# Shaping a nanobody against Vibrio TusB

The target is TusB from Vibrio, a small protein of a bacterial sulfur-relay system. Its binding site combines a partly hydrophobic helical face, nearby acidic residues and the edge of a strand.

Target sequence: MLHIVQTAQALSEVSDAYQEGDQVLLVEDSVYVSHAQHPMFTILKPMDVSVLKEDALARGIFNRVSPSLCVVDFAGFVELTATHPTSLTWN

Starting nanobody: EVQLVESGGGLVQAGGSLRLSCAASGFTSSMYMMYWYRQAPGKEREWVAAIYSSTLTAYADSVKGRFTISRDNSKNTVYLQMNSLKPEDTAVYYCNVLLLPSSRLAQHYWGQGTQVTVSS

Co-folded model of the target and the binder:
């Protein structure tokens, strides 16, 4: 299952729904959580999390994305959404 | 009900240009992605261009530099400008929208397609 997460406040629900083999993609304002000093950063650790590069760049935080997270550019986001017949959005 | 209506297809000589349009209606979400896919006879459907915002665009390698996707947010309309067309571009072109609804299943919606034929 692909989880497209738009806000930080959705992450507790995402964590509750997350299952082994799922993928999480942070988009929009949820990209702020990718900074290791963010209060919610540790919620990401048990999950397979990627960050949309373009949203992090637009918010001026790309250079602060934790190196422990994968980065996906917009072409990669297009591929993920094109290859998954269904996904869940969270905001 | 989500509706996608493609237009602008037709017959064109190699090296020519066409502009496809996709008018989208039936949703009010501010969060969505628009795609152009194509399907040539005997081949699987493939995405060729996608747009999320006026500046977030992506293209398949086979069309980079020749095709340009753009959108008019005020009209929920997406365009595909196709230049330097080749016979290999002959396909049915489909508009697709991925709605990103609040805390729900993200869904792809498909148009009926418009034929593009490029003669050599």
């Amino acid at each position: 299952m692909l989880h497209i997460v738009q806000t930080a406040q959705a992450l507790s629900e995402v964590s509750d729904a997350y299952q082994e083999g799922d993928q999480v993609l942070l988009v929009e304002d949820s990209v702020y959580v990718s900074h290791a000093q963010h209060p919610m950063f540790t919620i990401l650790k048990p999950m397979d999390v990627s960050v949309l590069k373009e949203d992090a760049l637009a918010r001026g935080i790309f250079n602060r994305v934790s190196p422990s997270l994968c980065v996906v550019d917009f072409a990669g986001f297009v591929e993920l959404t094109a290859t998954h017949p269904t996904s869940l959005t969270w905001n | 009900e989500v509706q996608l209506v493609e237009s602008g297809g037709g017959l064109v000589q190699a090296g020519g240009s066409l502009r496809l349009s996709c008018a989208a209606s039936g949703f009010t979400s501010s969060m969505y992605m628009m795609y152009w896919y194509r399907q040539a006879p005997g081949k699987e459907r493939e995405w060729v261009a996608a747009i999320y915002s006026s500046t977030l665009t992506a293209y398949a390698d086979s069309v980079k530099g020749r095709f340009t996707i753009s959108r008019d947010n005020s009209k929920n309309t997406v365009y595909l400008q196709m230049n330097s067309l080749k016979p290999e571009d002959t396909a049915v072109y489909y508009c697709n929208v991925l709605l990103l609804p609040s805390s729900r299943l993200a869904q792809h919606y498909w148009g009926q397609g418009t034929q593009v034929t490029v003669s050599s």

All structures and outcomes here are computed, not measured. Numbering runs sequentially along each chain, without an antibody scheme. Substitutions are always in the binder, and each variant is built on and compared with the current lead, initially the starting nanobody.

## CDR2 and the helical face

Is Ile51→Leu with Thr57→Arg a predicted gain, loss or wash? A wash. Both CDR2 positions only graze the target's Phe74, before and after, which probably explains why even a new charge matters little. The current lead stays.

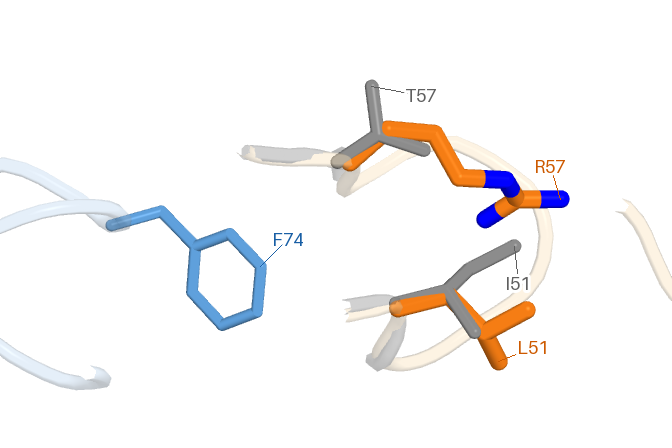
Ile51→Leu and Thr57→Arg near the target's Phe74, with old side chains gray, new ones orange and target residues blue. Throughout, dashed lines are the polar contacts of just the one model drawn; the text follows the consensus of the predictions, so the two can differ.

Is Tyr52→Arg with Ala58→Tyr likely to harm binding? Yes, the prediction is worse, and neither is kept. Arg52 trades a hydrogen bond to the target's Glu28 for salt bridges with Glu28 and Asp55, while Tyr58 adds the target's Val78 to its contacts with Phe74 and Ala75. However, the binder's framework Trp47 loses its hydrogen bond to the target's Glu79, so the extra bulk may disturb the neighboring fit.

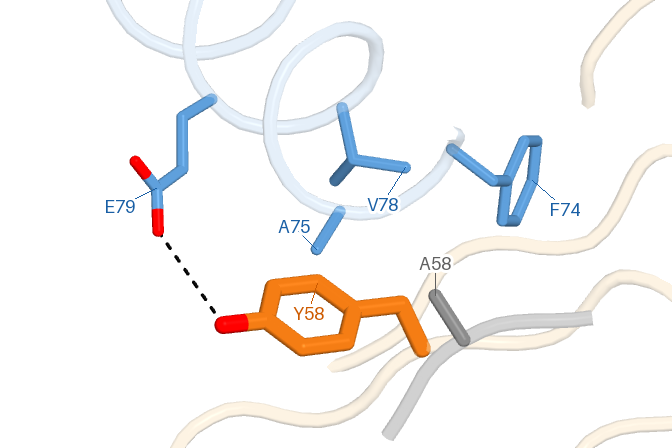
Ala58→Tyr with the target's Phe74, Ala75, Val78 and Glu79.

Would Ala58→Pro with Leu98→Asn change predicted binding? Yes, it becomes far weaker, with no reliable pose, and both are dropped. In the current lead, Ala58 rests against the target's Phe74 and Ala75, and Leu98 against its Thr81. Proline could distort the binder's backbone, and polar asparagine could spoil a hydrophobic contact.

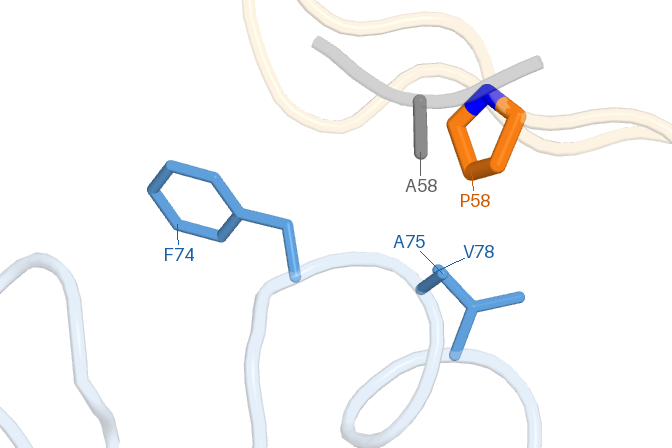
Ala58→Pro with the target's Phe74, Ala75 and Val78.

## Contacts across the three loops

Does Met33→Phe with Leu105→Ile weaken or strengthen modelled binding? It weakens it, so the current lead stands. In CDR1, Phe33 keeps methionine's contacts with the target's Phe74 and Phe77. In CDR3, Ile105 gives up packing on the target's Thr86 and only brushes Ser87 and Leu88. That loosening may be the cost, even though the binder's Trp47 gains contact with the target's Ala82.

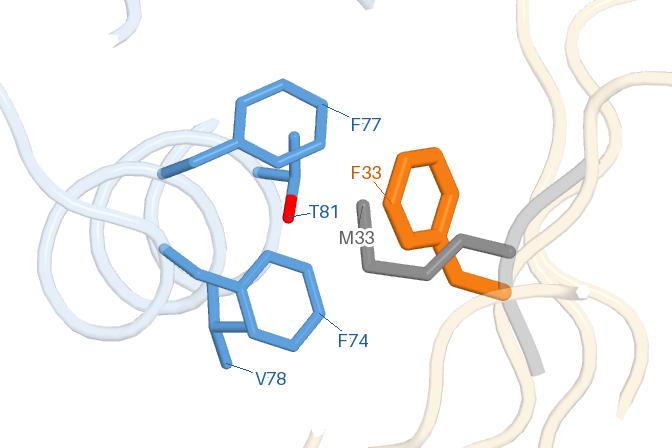
Met33→Phe with the target's Phe74, Phe77, Val78 and Thr81.

A quick check on Ser103→Leu with His108→Leu: predicted gain, loss or wash? A loss, and neither is kept. Ser103 pairs backbone to backbone with the target's Thr89, and His108 hydrogen-bonds to the backbone of its Thr81. Leucine's side chain cannot replace histidine's bond, but the variant's pose is too uncertain to establish a cause.

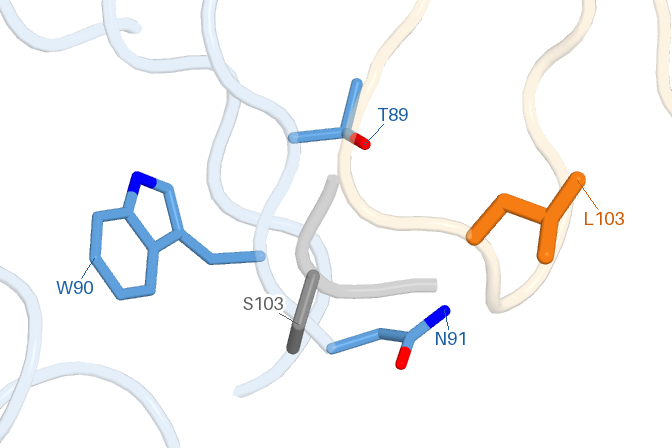
Ser103→Leu, laid onto the earlier design's pose, with the target's Thr89, Trp90 and Asn91.

Is Thr57→Lys with Ala58→Phe likely to be harmful? Yes, the predicted loss is large, no dependable pose emerges, and both are discarded. Thr57 hardly meets the target, whereas Ala58 sits against its Phe74 and Ala75. Since position 57 accepts arginine in an earlier variant, crowding at 58 is the likelier explanation.

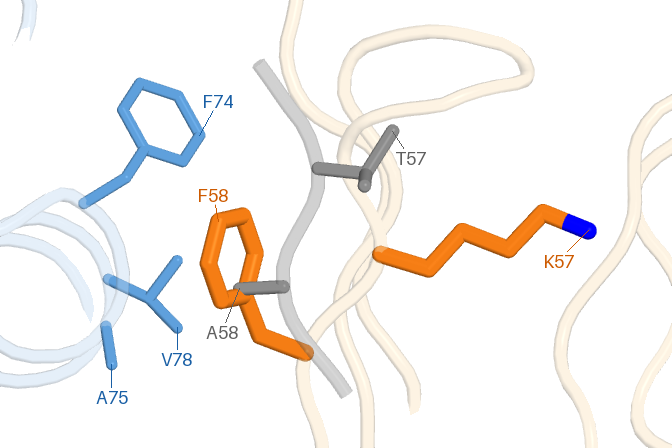
Ala58→Phe and Thr57→Lys with the target's Phe74, Ala75 and Val78.

Would Leu56→Phe with Arg104→Ile bind any differently? Yes, more weakly by prediction, so both are dropped. Leu56 lies against the target's Glu54 and Phe74, and Arg104 hydrogen-bonds to its Thr89 through the backbone. A rigid ring or a branched side chain might upset these arrangements, but without a trustworthy pose the cause stays open.

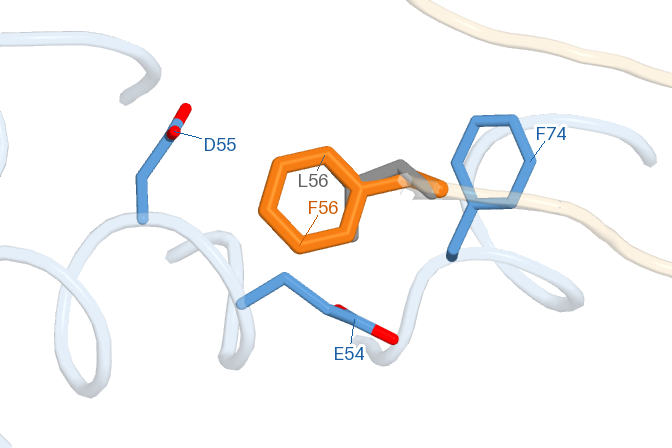
Leu56→Phe with the target's Glu54, Asp55 and Phe74.

Does Tyr52→Asp with Leu56→Arg weaken or strengthen predicted binding? It strengthens it, and this becomes the current lead. Asp52 loses tyrosine's hydrogen bond to the target's Glu28 but still touches Phe74. Arg56 keeps leucine's packing on the target's Glu54 and Phe74 and adds a salt bridge to Asp55, while the binder's Trp47 picks up the target's Ala82. Arginine's long stem and charged tip plausibly suit this border between aromatic and acidic surface, though the pair shares the credit.

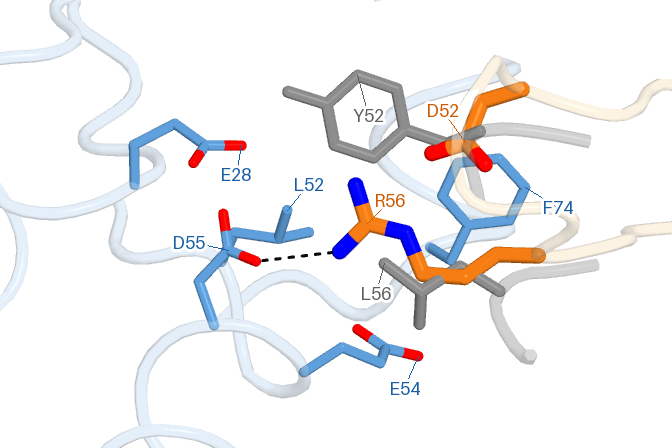
Leu56→Arg and Tyr52→Asp with the target's Glu28, Leu52, Glu54, Asp55 and Phe74.

## The strand and the adjoining helix

Is Leu100→Tyr with Ala106→Leu a computed gain, loss or wash? A gain, and both carry forward. Tyr100 still packs against the target's Thr89 and now hydrogen-bonds to it. Leu106 keeps its backbone pairing with the target's Ser87 and adds packing on Ser87 and Thr89, so the strand appears better covered.

Elsewhere, the binder's Tyr32, Tyr35 and Arg104 gain contacts with the target's Phe77, Ala82 and Leu88, respectively. Its Met31 and Trp47 lose touch with the target's Gln6 and Ala82.

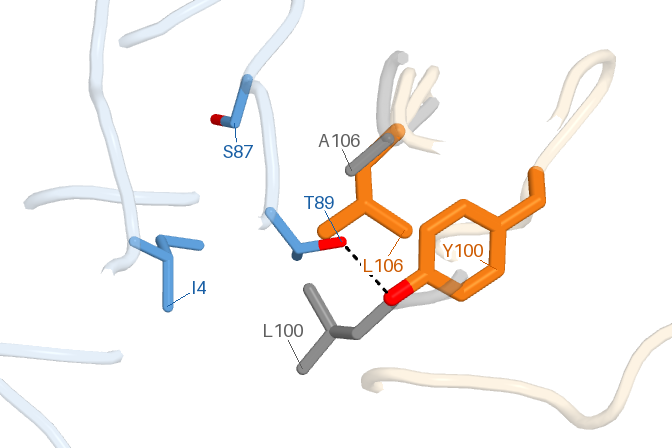
Ala106→Leu and Leu100→Tyr with the target's Ile4, Ser87 and Thr89.

Is Met33→Phe with Gln107→Glu likely to hurt binding? Yes, it is predicted to, and neither is kept. Phe33 adds the target's Thr81 to methionine's contacts with Phe74, Phe77 and Val78. But Glu107 loses glutamine's packing on the target's Thr86, and the binder's Tyr35 lets go of the target's Ala82. These losses may outweigh the ring's extra reach.

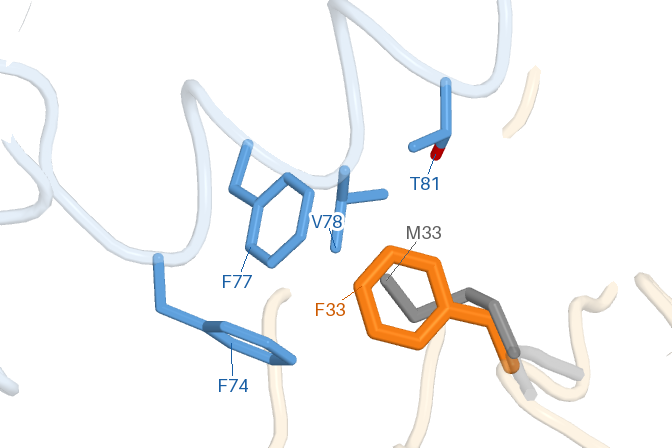
Met33→Phe with the target's Phe74, Phe77, Val78 and Thr81.

## The tip of CDR2

Would Ser53→Asp with Ser54→Gly alter modelled binding? Essentially no, and the current lead stays. Neither binder position makes lasting contact with the target, before or after.

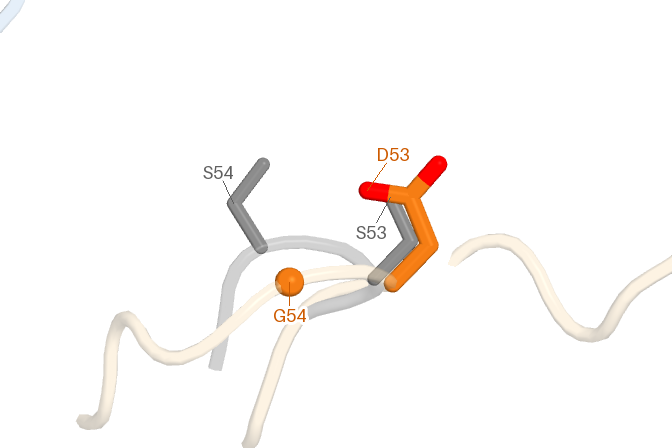
Ser53→Asp and Ser54→Gly, with no target residue close enough to draw.

Does Ser53→Asp with Thr55→Gly weaken or strengthen predicted binding? Neither, so the pair is left behind. These positions also lack steady target contacts in both designs, which presumably leaves room for added charge and flexibility.

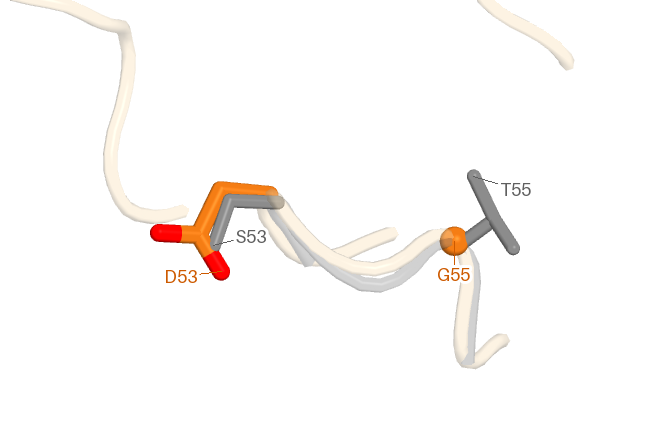
Ser53→Asp and Thr55→Gly, with no target residue near enough to show.

## CDR1 and its neighboring loops

What is predicted for Met33→Phe with Pro101→Val: gain, loss or wash? A gain, making this the current lead. Phe33 again extends methionine's packing to the target's Thr81, while neither Pro101 nor Val101 holds a steady contact. The binder's Arg104 exchanges packing on the target's Leu88 for a salt bridge with Glu13, and its Tyr35 loses the target's Ala82. Removing proline may let CDR3 settle differently. Phe33 also appears in two losing variants, so its value seems to depend on its companions.

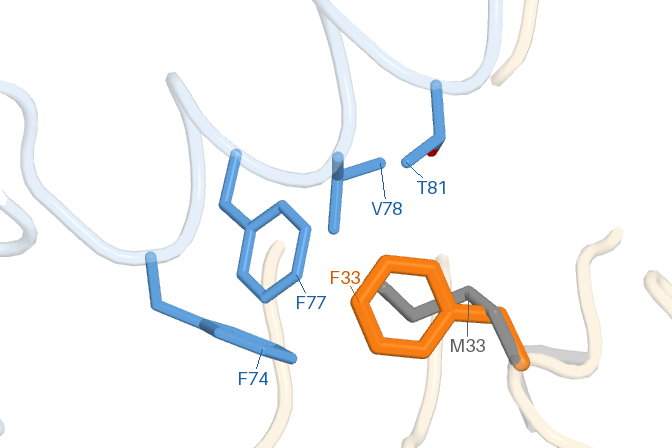
Met33→Phe with the target's Phe74, Phe77, Val78 and Thr81.

Is Tyr32→Pro with Asp52→Pro likely to damage binding? Yes, the predicted drop is large, and both are rejected. Pro32 loses tyrosine's packing on the target's Ile4, Phe77 and Thr89, although Pro52 still touches its Phe74. The binder's Phe33 also loses the target's Phe74, Val78 and Thr81, with a new contact from framework Tyr37 to the target's Ala82 offering little apparent compensation. The prolines probably reshape the loops, besides removing an aromatic ring.

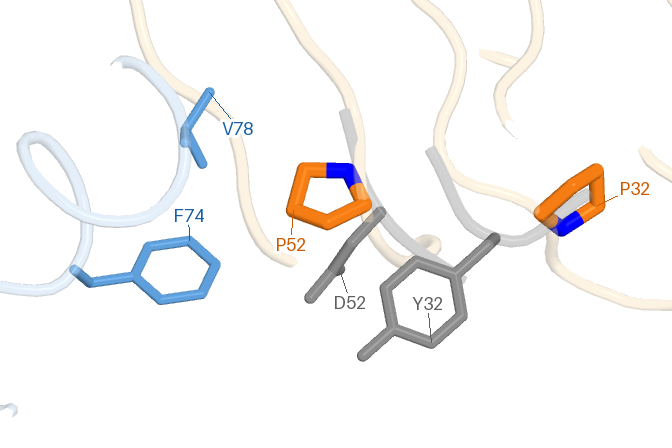
Tyr32→Pro and Asp52→Pro, with the old binder laid onto the new pose, beside the target's Phe74 and Val78.

Would Ser29→Tyr with Gln107→Glu bind any differently? Not appreciably in the prediction, so the current lead remains. Position 29 makes no steady contact either way, and this time Glu107 preserves packing on the target's Thr86. Glutamate therefore seems tolerable here in some settings.

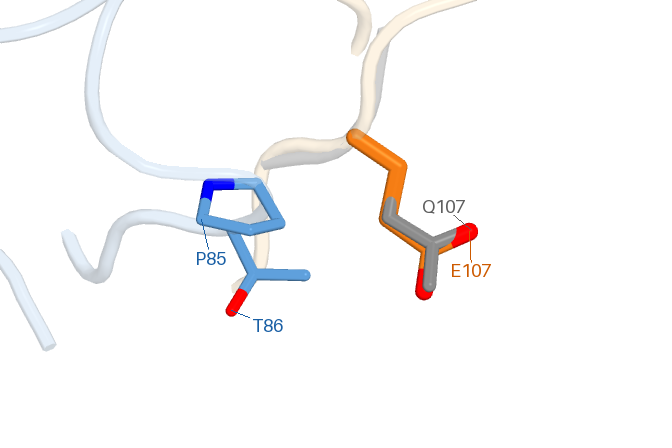
Gln107→Glu with the target's Pro85 and Thr86.

Does Leu99→Ala with Ser103→Pro weaken or strengthen computed binding? It holds steady, and neither is adopted. Position 99 has no lasting target contact, and 103 now only skims the target's Thr89, as serine or proline. The binder's Tyr32 loses contact with that threonine at no evident cost.

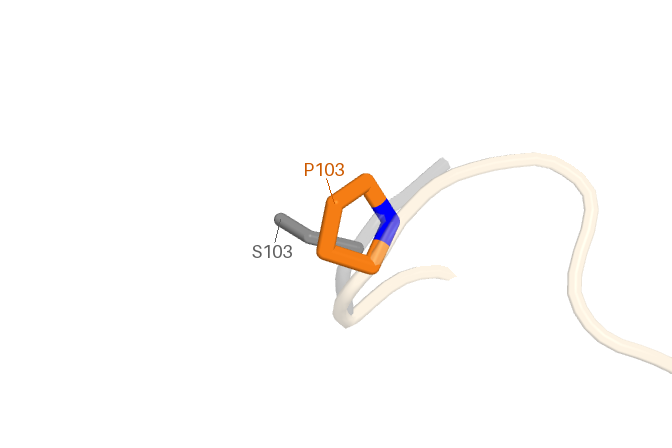
Ser103→Pro, with no target residue close enough to draw.

## The assembled interface

The best design carries Met33→Phe, Tyr52→Asp, Leu56→Arg, Leu100→Tyr, Pro101→Val and Ala106→Leu. It is predicted to bind far better than the start, with a confidently modelled interface.

Final sequence: EVQLVESGGGLVQAGGSLRLSCAASGFTSSMYFMYWYRQAPGKEREWVAAIDSSTRTAYADSVKGRFTISRDNSKNTVYLQMNSLKPEDTAVYYCNVLLYVSSRLLQHYWGQGTQVTVSS

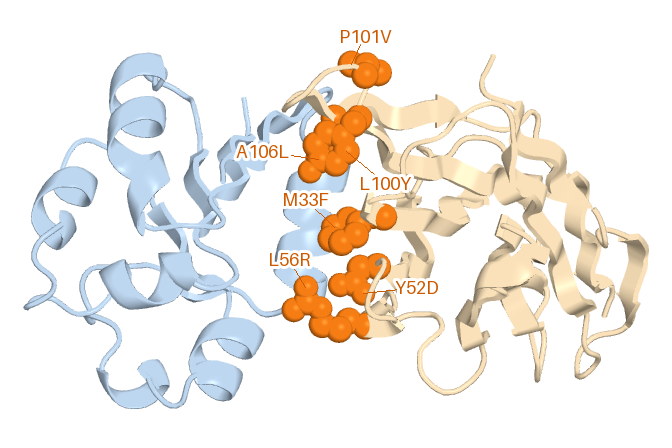
The whole final complex, with the target pale blue, the binder pale orange and side chains that differ from the start as orange spheres.

So what does TusB want from a binder? The predictions favor aromatic cover over its Phe74, Phe77 and Val78, supplied by the binder's Tyr32, Phe33, Tyr35 and Trp47, with small Ala58 alongside. Hydrogen bonds from the binder's Tyr35, Trp47 and His108 reach the target's Thr81 and Glu79. Long, positive side chains at binder positions 56 and 104 suit the target's Asp55 and Glu13.

Along the target's strand, the predictions favor backbone pairing from binder positions 104 and 106, leucines at 105 and 106, and a tyrosine at 100 that both packs and hydrogen-bonds. With the caveat that every substitution comes paired, they argue against bulk or proline at 58, prolines at 32 and 52 together, and replacing Leu98 or His108 with side chains of opposite polarity. The changes tried at binder positions 29, 51, 53 to 55 and 99 offer no predicted benefit.